The target was a flagellar FlbD family protein from Terriglobia, possibly a single domain of it: MIRLTRLNHASLVLNSDLIEHIDVTPDTVITLTTGQILRVRESADQVIQGIVDFRRKIFGPVESCRVCGEDPDQEVELPSSSISEEPGRID

The starting binder was an antibody Fv: VH: EVQLVQSGAEVKKPGASVKVSCKASGYTFTDAIISWVRQAPGQRLEWMGYIHPYDGTTKYNEKFTGRVTITRDTSASTAYMELSSLRSEDTAVYYCARTDYEKGKPPNPGLDYWGQGTLVTVSS VL: DIQMTQSPSSLSASVGDRVTITCRASQDIDYALNWYQQKPGKAPKLLLYYADDLASGVPSRFSGSGSGTDYTLTISSLQPEDFATYFCQQYGGTPWTFGGGTKVEIK

Predicted starting complex, target first:
Amino acid sequence: MIRLTRLNHASLVLNSDLIEHIDVTPDTVITLTTGQILRVRESADQVIQGIVDFRRKIFGPVESCRVCGEDPDQEVELPSSSISEEPGRID
Amino acid sequence: EVQLVQSGAEVKKPGASVKVSCKASGYTFTDAIISWVRQAPGQRLEWMGYIHPYDGTTKYNEKFTGRVTITRDTSASTAYMELSSLRSEDTAVYYCARTDYEKGKPPNPGLDYWGQGTLVTVSS
Amino acid sequence: DIQMTQSPSSLSASVGDRVTITCRASQDIDYALNWYQQKPGKAPKLLLYYADDLASGVPSRFSGSGSGTDYTLTISSLQPEDFATYFCQQYGGTPWTFGGGTKVEIK
Repeated sequence: MIRLTRLNHASLVLNSDLIEHIDVTPDTVITLTTGQILRVRESADQVIQGIVDFRRKIFGPVESCRVCGEDPDQEVELPSSSISEEPGRID
Repeated sequence: EVQLVQSGAEVKKPGASVKVSCKASGYTFTDAIISWVRQAPGQRLEWMGYIHPYDGTTKYNEKFTGRVTITRDTSASTAYMELSSLRSEDTAVYYCARTDYEKGKPPNPGLDYWGQGTLVTVSS
Repeated sequence: DIQMTQSPSSLSASVGDRVTITCRASQDIDYALNWYQQKPGKAPKLLLYYADDLASGVPSRFSGSGSGTDYTLTISSLQPEDFATYFCQQYGGTPWTFGGGTKVEIK
């Protein structure tokens, strides 16, 4: 879902998966797979960026988590500045 | 500042062609769509067509199909409109005008800057 | 083609008057409408775009309203520099078309 602005200033939330194509004439004209035509104040680039941003939020940068049974933070590298100060640890 | 400067007035005979130039300055030429609009004496404004900023794509009013050609020279920051097979009813002031269209920004659909106009007189 | 019918074709008004000009499209243009001012011998000047958004440098006495097919330009308090001809223009469909104009005259 992406937020867009109609020509009359009204807010619009659109299921971006329904976009068939976008024309620039010179305003941004969105044709939906349903045949509906939407005119918005955003540029075509802004619409595209909104779609990219939305998909990034849904899928994220997280790779396939086939190791999710393991502690994910074991992949966290400590900065070399982390110095152990546990002098009592003897075995 | 944005400026559109057009070529001078022309007198033509019926059947001839005219080519009007529109030199742009004060902005990046490919960041604006250039339209051509004419106004006959005492008549309403009439849109002839436009040329899209970065790919040269044109759209024409079908009333003029076959007679109008809009082109651009990006190195000269100049748009051109050529109208062929002139008739007396083509006597008008011809304007170029731009629509601000910068990639990545919301479009501004108004014709915000206009050339000074070019009078084309078609008389036998 | 989308026809634009503008009324009145002319009007006479005094400085300080409220002036209203209407523009009707032959089909729904969904706010895809601009307004222009033109003085004799000069190119048009953009006043409003998207039906009601003020162009840069245009005084706030100019305003727009409307929806669908019916749009209105209002000048709240006419000034001496406002005597001119006003045009609407639709861009909801090609060809882009203009209204016939409204001439606003002194008196």

The site comprised three stretches of the target: Thr5 and Leu7 to His9, Val24 to Thr28, and Arg39 to Ser43 with the nearby helical Asp45 and Gln46. Heavy and light chains were each numbered sequentially. All structures were modeled, so every effect on binding should be read as a prediction. Each mutant was made from, and compared with, the best design so far, called the incumbent.

## Mutant 1

Heavy CDR3 received tyrosine in place of both Asp100 and Lys103, and tryptophan in place of Pro106. The starting design had no reliable pose from which to read contacts. The mutant ranked lower and was discarded. It also lacked a settled pose, leaving the decline unexplained.

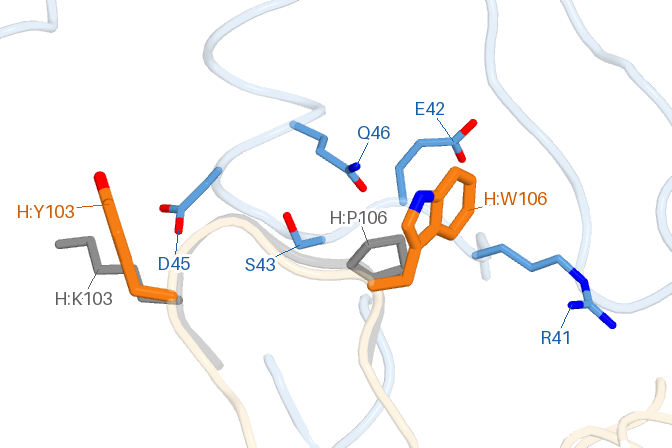
Tryptophan in place of heavy Pro106 and tyrosine in place of heavy Lys103 (old side chains gray, new orange), with target Arg41, Glu42, Ser43, Asp45 and Gln46 (blue). Dashes in these pictures mark polar contacts in a single prediction; a bond that most other predictions lack is treated as absent in the text.

## Mutant 2

The same undocked heavy loop received tyrosine in place of Asp100, glutamine in place of Gly104 and asparagine in place of Pro107. The set was expected to help and became the incumbent.

A pose emerged in which Asn107 lay against target Asp27 and Ser43 and hydrogen-bonded to Thr28 and the backbones of Arg41 and Glu42. Heavy Gln104 only grazed the target, and Tyr100 made no lasting contact. Asparagine, with the hydrogen-bond donors that proline lacks, was the likeliest contributor, though it was not tested alone.

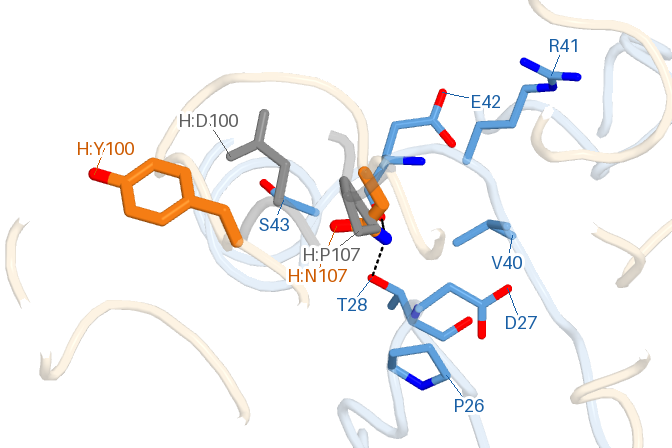
Asparagine in place of heavy Pro107 and tyrosine in place of heavy Asp100, with target Pro26 to Thr28 and Val40 to Ser43.

## Mutant 3

Glycine went in place of heavy Thr99, which had rested on target Pro26, and isoleucine in place of light Tyr31, which had covered target Leu7 and Asn8. The pair ranked far lower and was dropped. No dependable pose remained, perhaps because two separate packing contacts had been disturbed at once.

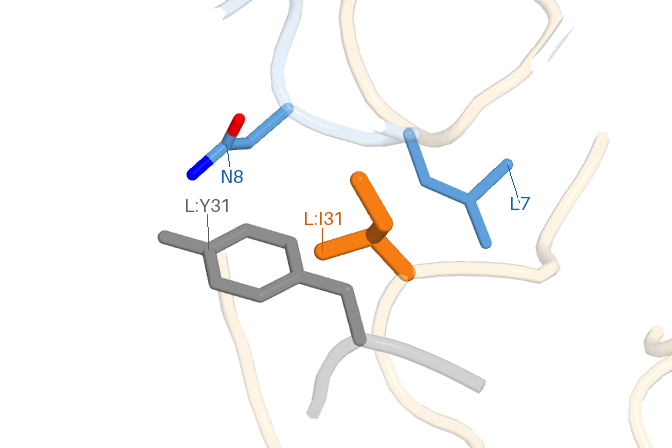
Isoleucine in place of light Tyr31, with target Leu7 and Asn8.

## Mutant 4

The sole replacement was arginine in place of heavy Glu102, which had brushed target Ser43. It ranked higher and was kept.

The backbone of Arg102 hydrogen-bonded to Ser43. Heavy Asn107 gained a bond to the target Arg41 backbone and light Tyr50 one to Asp27, while Asn107 lost its packing on Ser43 and light Tyr91 its bond to Arg39. A positive charge probably suited the neighborhood of target Glu42 and Asp45 better, although no salt bridge appeared in this model.

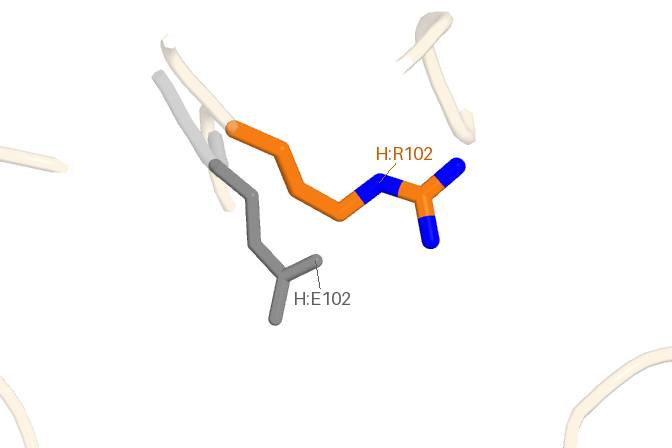
Arginine in place of heavy Glu102, with no target residue near enough to draw.

## Mutant 5

Isoleucine was put in place of heavy Tyr101, which had contacted target Val24 and Ser43 to Asp45, hydrogen-bonding to Ala44 and Asp45. Aspartate was put in place of heavy Pro106, at the fringe of target Arg41, Ser43 and Gln46. These replacements were expected to hurt, and the incumbent stood.

Ile101 had no stable contact. Asp106 met Arg41 but also approached Glu42, so repulsion between like charges may have contributed.

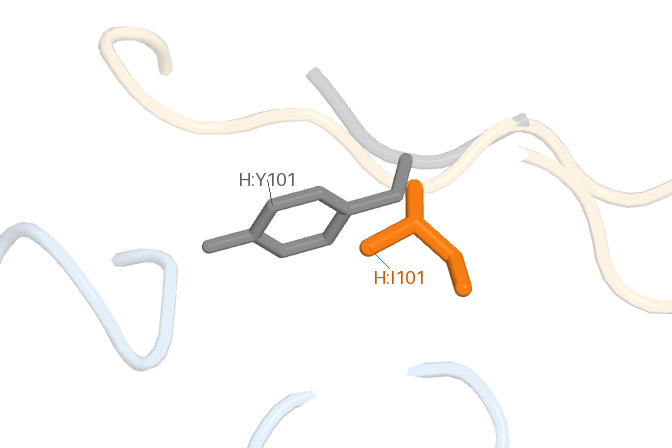
Isoleucine in place of heavy Tyr101, with the old binder overlaid on the new pose and no target residue within drawing range.

## Mutant 6

This mutant had methionine in place of heavy His52, which had hydrogen-bonded to the target Val24 backbone, and histidine in place of heavy Tyr101, which had bridged target Val24 and Asp45. It ranked higher and took over as incumbent.

Met52 settled against target Thr25, and His101 kept only the Val24 contact. New packing joined heavy Asn107 to target Ser43, heavy Pro109 to Pro26 and light Tyr91 to Arg39. Tyrosine's hydrogen bonds were apparently dispensable, and the gain may have reflected a better fit elsewhere.

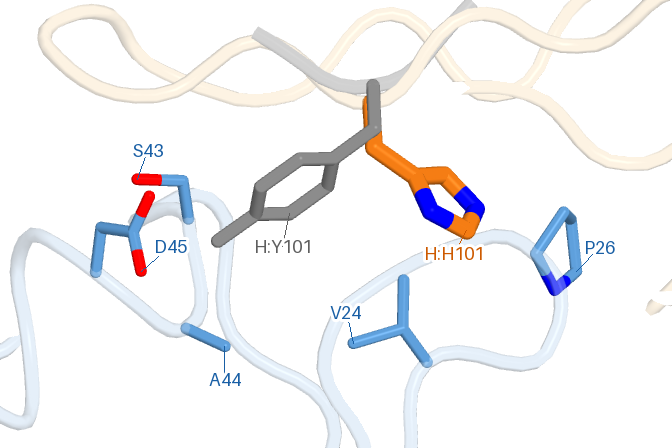
Histidine in place of heavy Tyr101, with target Val24, Pro26, Ser43, Ala44 and Asp45.

## Mutant 7

The heavy chain received histidine in place of Met52, tyrosine in place of Lys103 and tryptophan in place of Pro106, and the light chain valine in place of Ala32. The outgoing residues had touched, respectively, target Thr25, Ser43 and Asp45, the edge of the Arg41 loop, and marginally Leu7. The combination was expected to help, and all four were carried forward.

His52 regained its bond to Val24, the Tyr103 backbone bonded to Asp45, Trp106 lay across Arg41 and Glu42, and Val32 reached Arg39. Heavy Arg102 formed a salt bridge with Asp45, although the new heavy Pro109 and light Tyr91 packing disappeared. Tyr103 and Trp106 had both featured in mutant 1, so any benefit from them may have required an already docked loop.

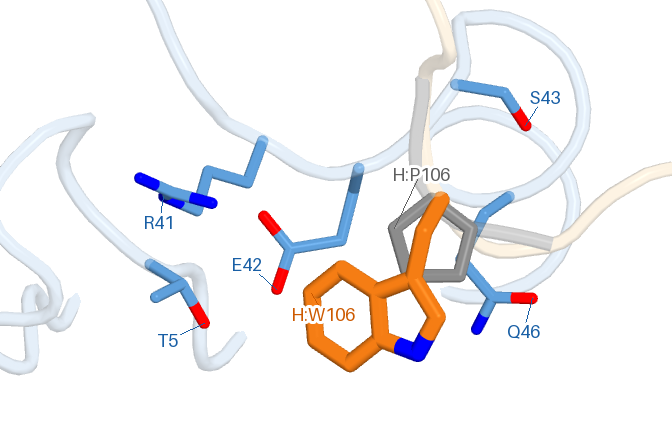
Tryptophan in place of heavy Pro106, with target Thr5, Arg41, Glu42, Ser43 and Gln46.

## Mutant 8

Leucine was tried in place of heavy Tyr103, whose backbone had bonded to target Asp45, with tyrosine in place of light Asp30, which had skimmed target Leu7. The mutant ranked much lower and was rejected. Its pose became uncertain, which the modest original contacts did not explain.

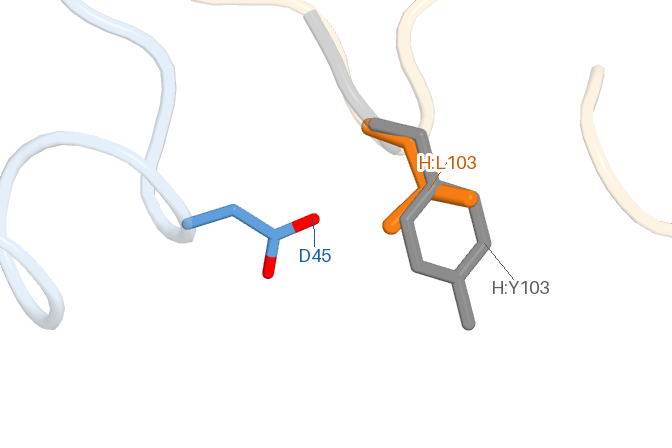
Leucine in place of heavy Tyr103, with target Asp45.

## Mutant 9

Serine went in place of heavy Trp106, which had covered target Arg41 and Glu42, and alanine in place of light Val32, which had met target Arg39. The pair was expected to hurt severely and was not retained.

Both smaller residues made only glancing contacts. Heavy Arg102 stopped packing on target Asp45, and heavy Lys105 traded its Ser43 bond and Gln46 packing for a bond to Gln46. Bulk against the long target side chains probably mattered at one or both positions.

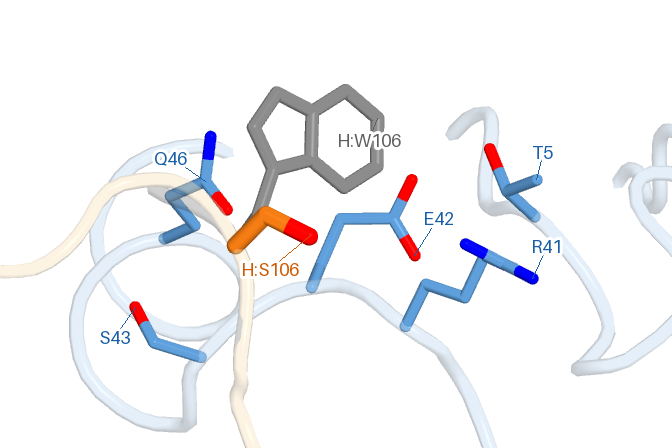
Serine in place of heavy Trp106, with target Thr5, Arg41, Glu42, Ser43 and Gln46.

## Mutant 10

Isoleucine was introduced in place of heavy Gln104, whose backbone had bonded to target Ser43. Phenylalanine went in place of light Tyr91, which had packed on target Pro26 and Asp27 and hydrogen-bonded to the latter. This mutant ranked higher, displacing the incumbent.

Ile104 preserved the backbone bond. Phe91 kept the packing, lost the Asp27 bond and gained one from its backbone to Arg39. The ring seemed more important than its hydroxyl, but the two replacements were not separated.

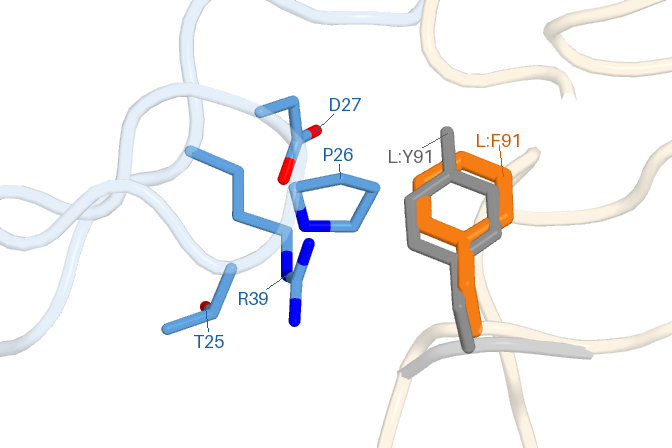
Phenylalanine in place of light Tyr91, with target Thr25, Pro26, Asp27 and Arg39.

## Mutant 11

Tryptophan stood in place of heavy Tyr50, previously just within reach of target Val24 and Thr25, and serine in place of light Tyr31, previously against target Leu7 and Asn8. The result ranked lower and was set aside.

Trp50 packed on Thr25, but Ser31 lost touch with the target, and light Phe91 lost its Arg39 bond. Together with mutant 3, this suggested that the Leu7 patch favored a broad aromatic ring.

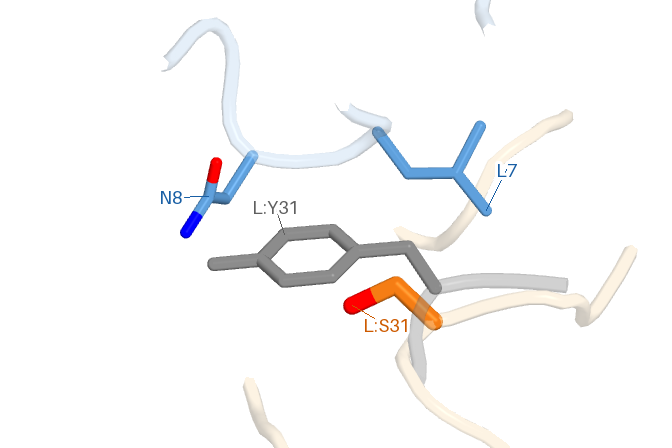
Serine in place of light Tyr31, with target Leu7 and Asn8.

## Mutant 12

Proline went in place of both heavy Tyr50 and light Tyr50, tyrosine in place of heavy Thr99, and leucine in place of heavy Tyr103. Light Tyr50 had spanned target Leu7, Asp27 and Arg41. Heavy Tyr50, Thr99 and Tyr103 had respectively skirted target Val24 and Thr25, packed on Pro26 and bonded to Asp45.

The set was expected to hurt greatly and was abandoned. No credible pose survived. The prolines may have distorted the strands leading into both CDR2 loops, although any of the four could have been responsible.

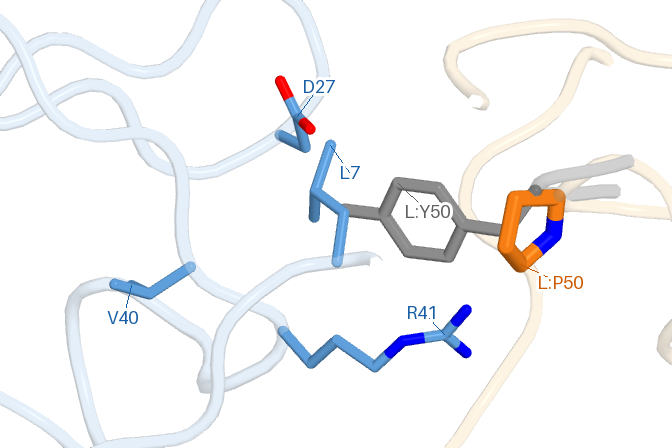
Proline in place of light Tyr50, overlaid on the earlier pose, with target Leu7, Asp27, Val40 and Arg41.

## Mutant 13

Serine was put in place of heavy Tyr54, which had no persistent contact, and isoleucine in place of light Gly92, whose backbone had bonded to target Arg39. The incumbent stayed, as the mutant ranked lower.

Ser54 remained unengaged, and Ile92 packed on Arg39 without the bond. Heavy His52 lost target Val24 and heavy Tyr103 lost Asp45, while heavy CDR3 gained bonds to Ser43 and Pro26. The branched side chain may have shifted the pose.

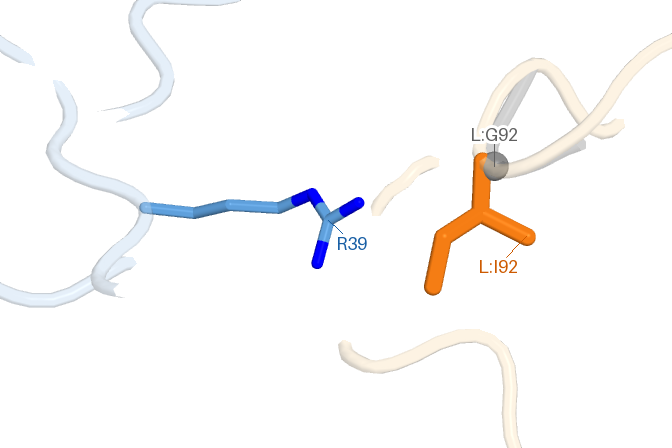
Isoleucine in place of light Gly92, with target Arg39 and the old binder overlaid on the new pose.

## Mutant 14

The heavy chain received serine in place of Tyr54 and Thr57, neither steadily in contact, and isoleucine in place of His101, which had leaned on target Val24. The ranking was essentially unchanged, so the incumbent remained.

Ile101 also packed on Val24, and the serines stayed clear. Heavy Tyr103 switched its bond from target Asp45 to Ser43, heavy His52 lost its Val24 packing, and heavy Asn107 its Val40 bond. This tolerance cast suspicion on heavy Asp106 in mutant 5 and light Ile92 in mutant 13, though the backgrounds and companion replacements differed.

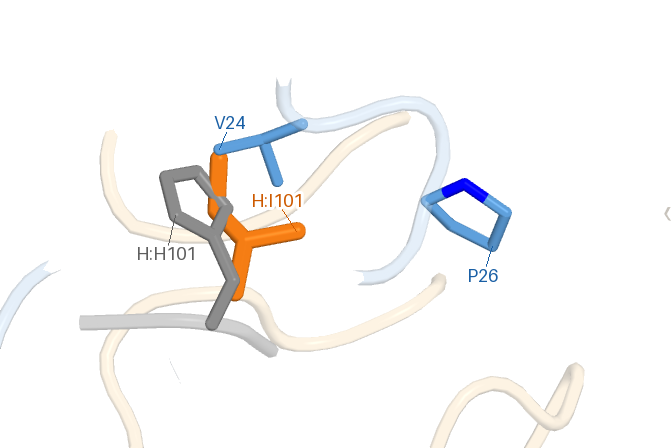
Isoleucine in place of heavy His101, with target Val24 and Pro26.

## Mutant 15

Glutamate went in place of heavy His52, phenylalanine in place of light Tyr50, and threonine in place of light Asp53. The originals had respectively hydrogen-bonded to target Val24, hydrogen-bonded to Asp27 and formed a salt bridge with Arg41. The trio was expected to hurt and was not adopted.

Glu52 scarcely reached target Thr25. Phe50 kept its packing but exchanged the Asp27 bond for a backbone bond to Arg41, and Thr53 offered Arg41 only a hydrogen bond. Light Asp52 picked up Arg41 and His9, but this apparently did not offset the losses, which included heavy Asn107's contact with Asp27 and its side-chain bonds to Val40 and Arg41.

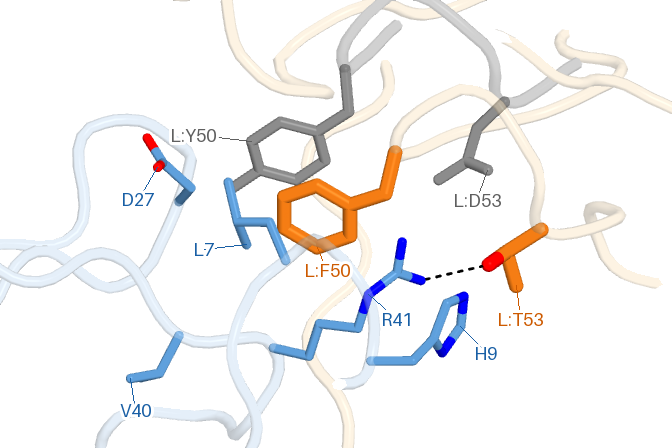
Phenylalanine in place of light Tyr50 and threonine in place of light Asp53, with target Leu7, His9, Asp27, Val40 and Arg41.

## The final design and the target's preferences

Mutant 10 was best overall, ranking far above the start with a confidently predicted interface: VH: EVQLVQSGAEVKKPGASVKVSCKASGYTFTDAIISWVRQAPGQRLEWMGYIHPYDGTTKYNEKFTGRVTITRDTSASTAYMELSSLRSEDTAVYYCARTYHRYIKWNNPGLDYWGQGTLVTVSS VL: DIQMTQSPSSLSASVGDRVTITCRASQDIDYVLNWYQQKPGKAPKLLLYYADDLASGVPSRFSGSGSGTDYTLTISSLQPEDFATYFCQQFGGTPWTFGGGTKVEIK

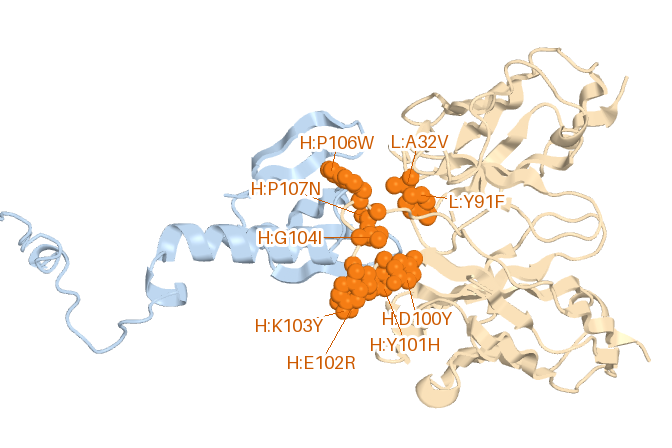
The final complex, with the target pale blue, the binder pale orange and side chains differing from the start as orange spheres.

The predictions favored a heavy CDR3 running along target Arg41 to Gln46. Heavy Asn107 supplied a compact polar link to Thr28 and the Val40 to Glu42 backbone, Trp106 a broad cover for Arg41 and Glu42, and Arg102 a positive partner for Asp45. Heavy Tyr103, Ile104 and Lys105 bonded through their backbones.

Around target Val24 and Pro26, the models favored packing by heavy Ile33, Thr99 and histidine or isoleucine at 101, and by light Phe91 and Trp96, with heavy His52 bonding to the Val24 backbone. They also favored aromatic rings at light 31 and 50 against target Leu7, light Asp53 opposite Arg41, and light Val32 and Gly92 beside Arg39.

The predictions disfavored acidic residues at heavy 102 and 106, shrinking the side chains at light 31, light 32 or heavy 106, bulk at light 92, leucine at heavy 103, and proline at either position 50. Only the replacement at heavy 102 was tested alone, so the other preferences remained inferences from grouped changes.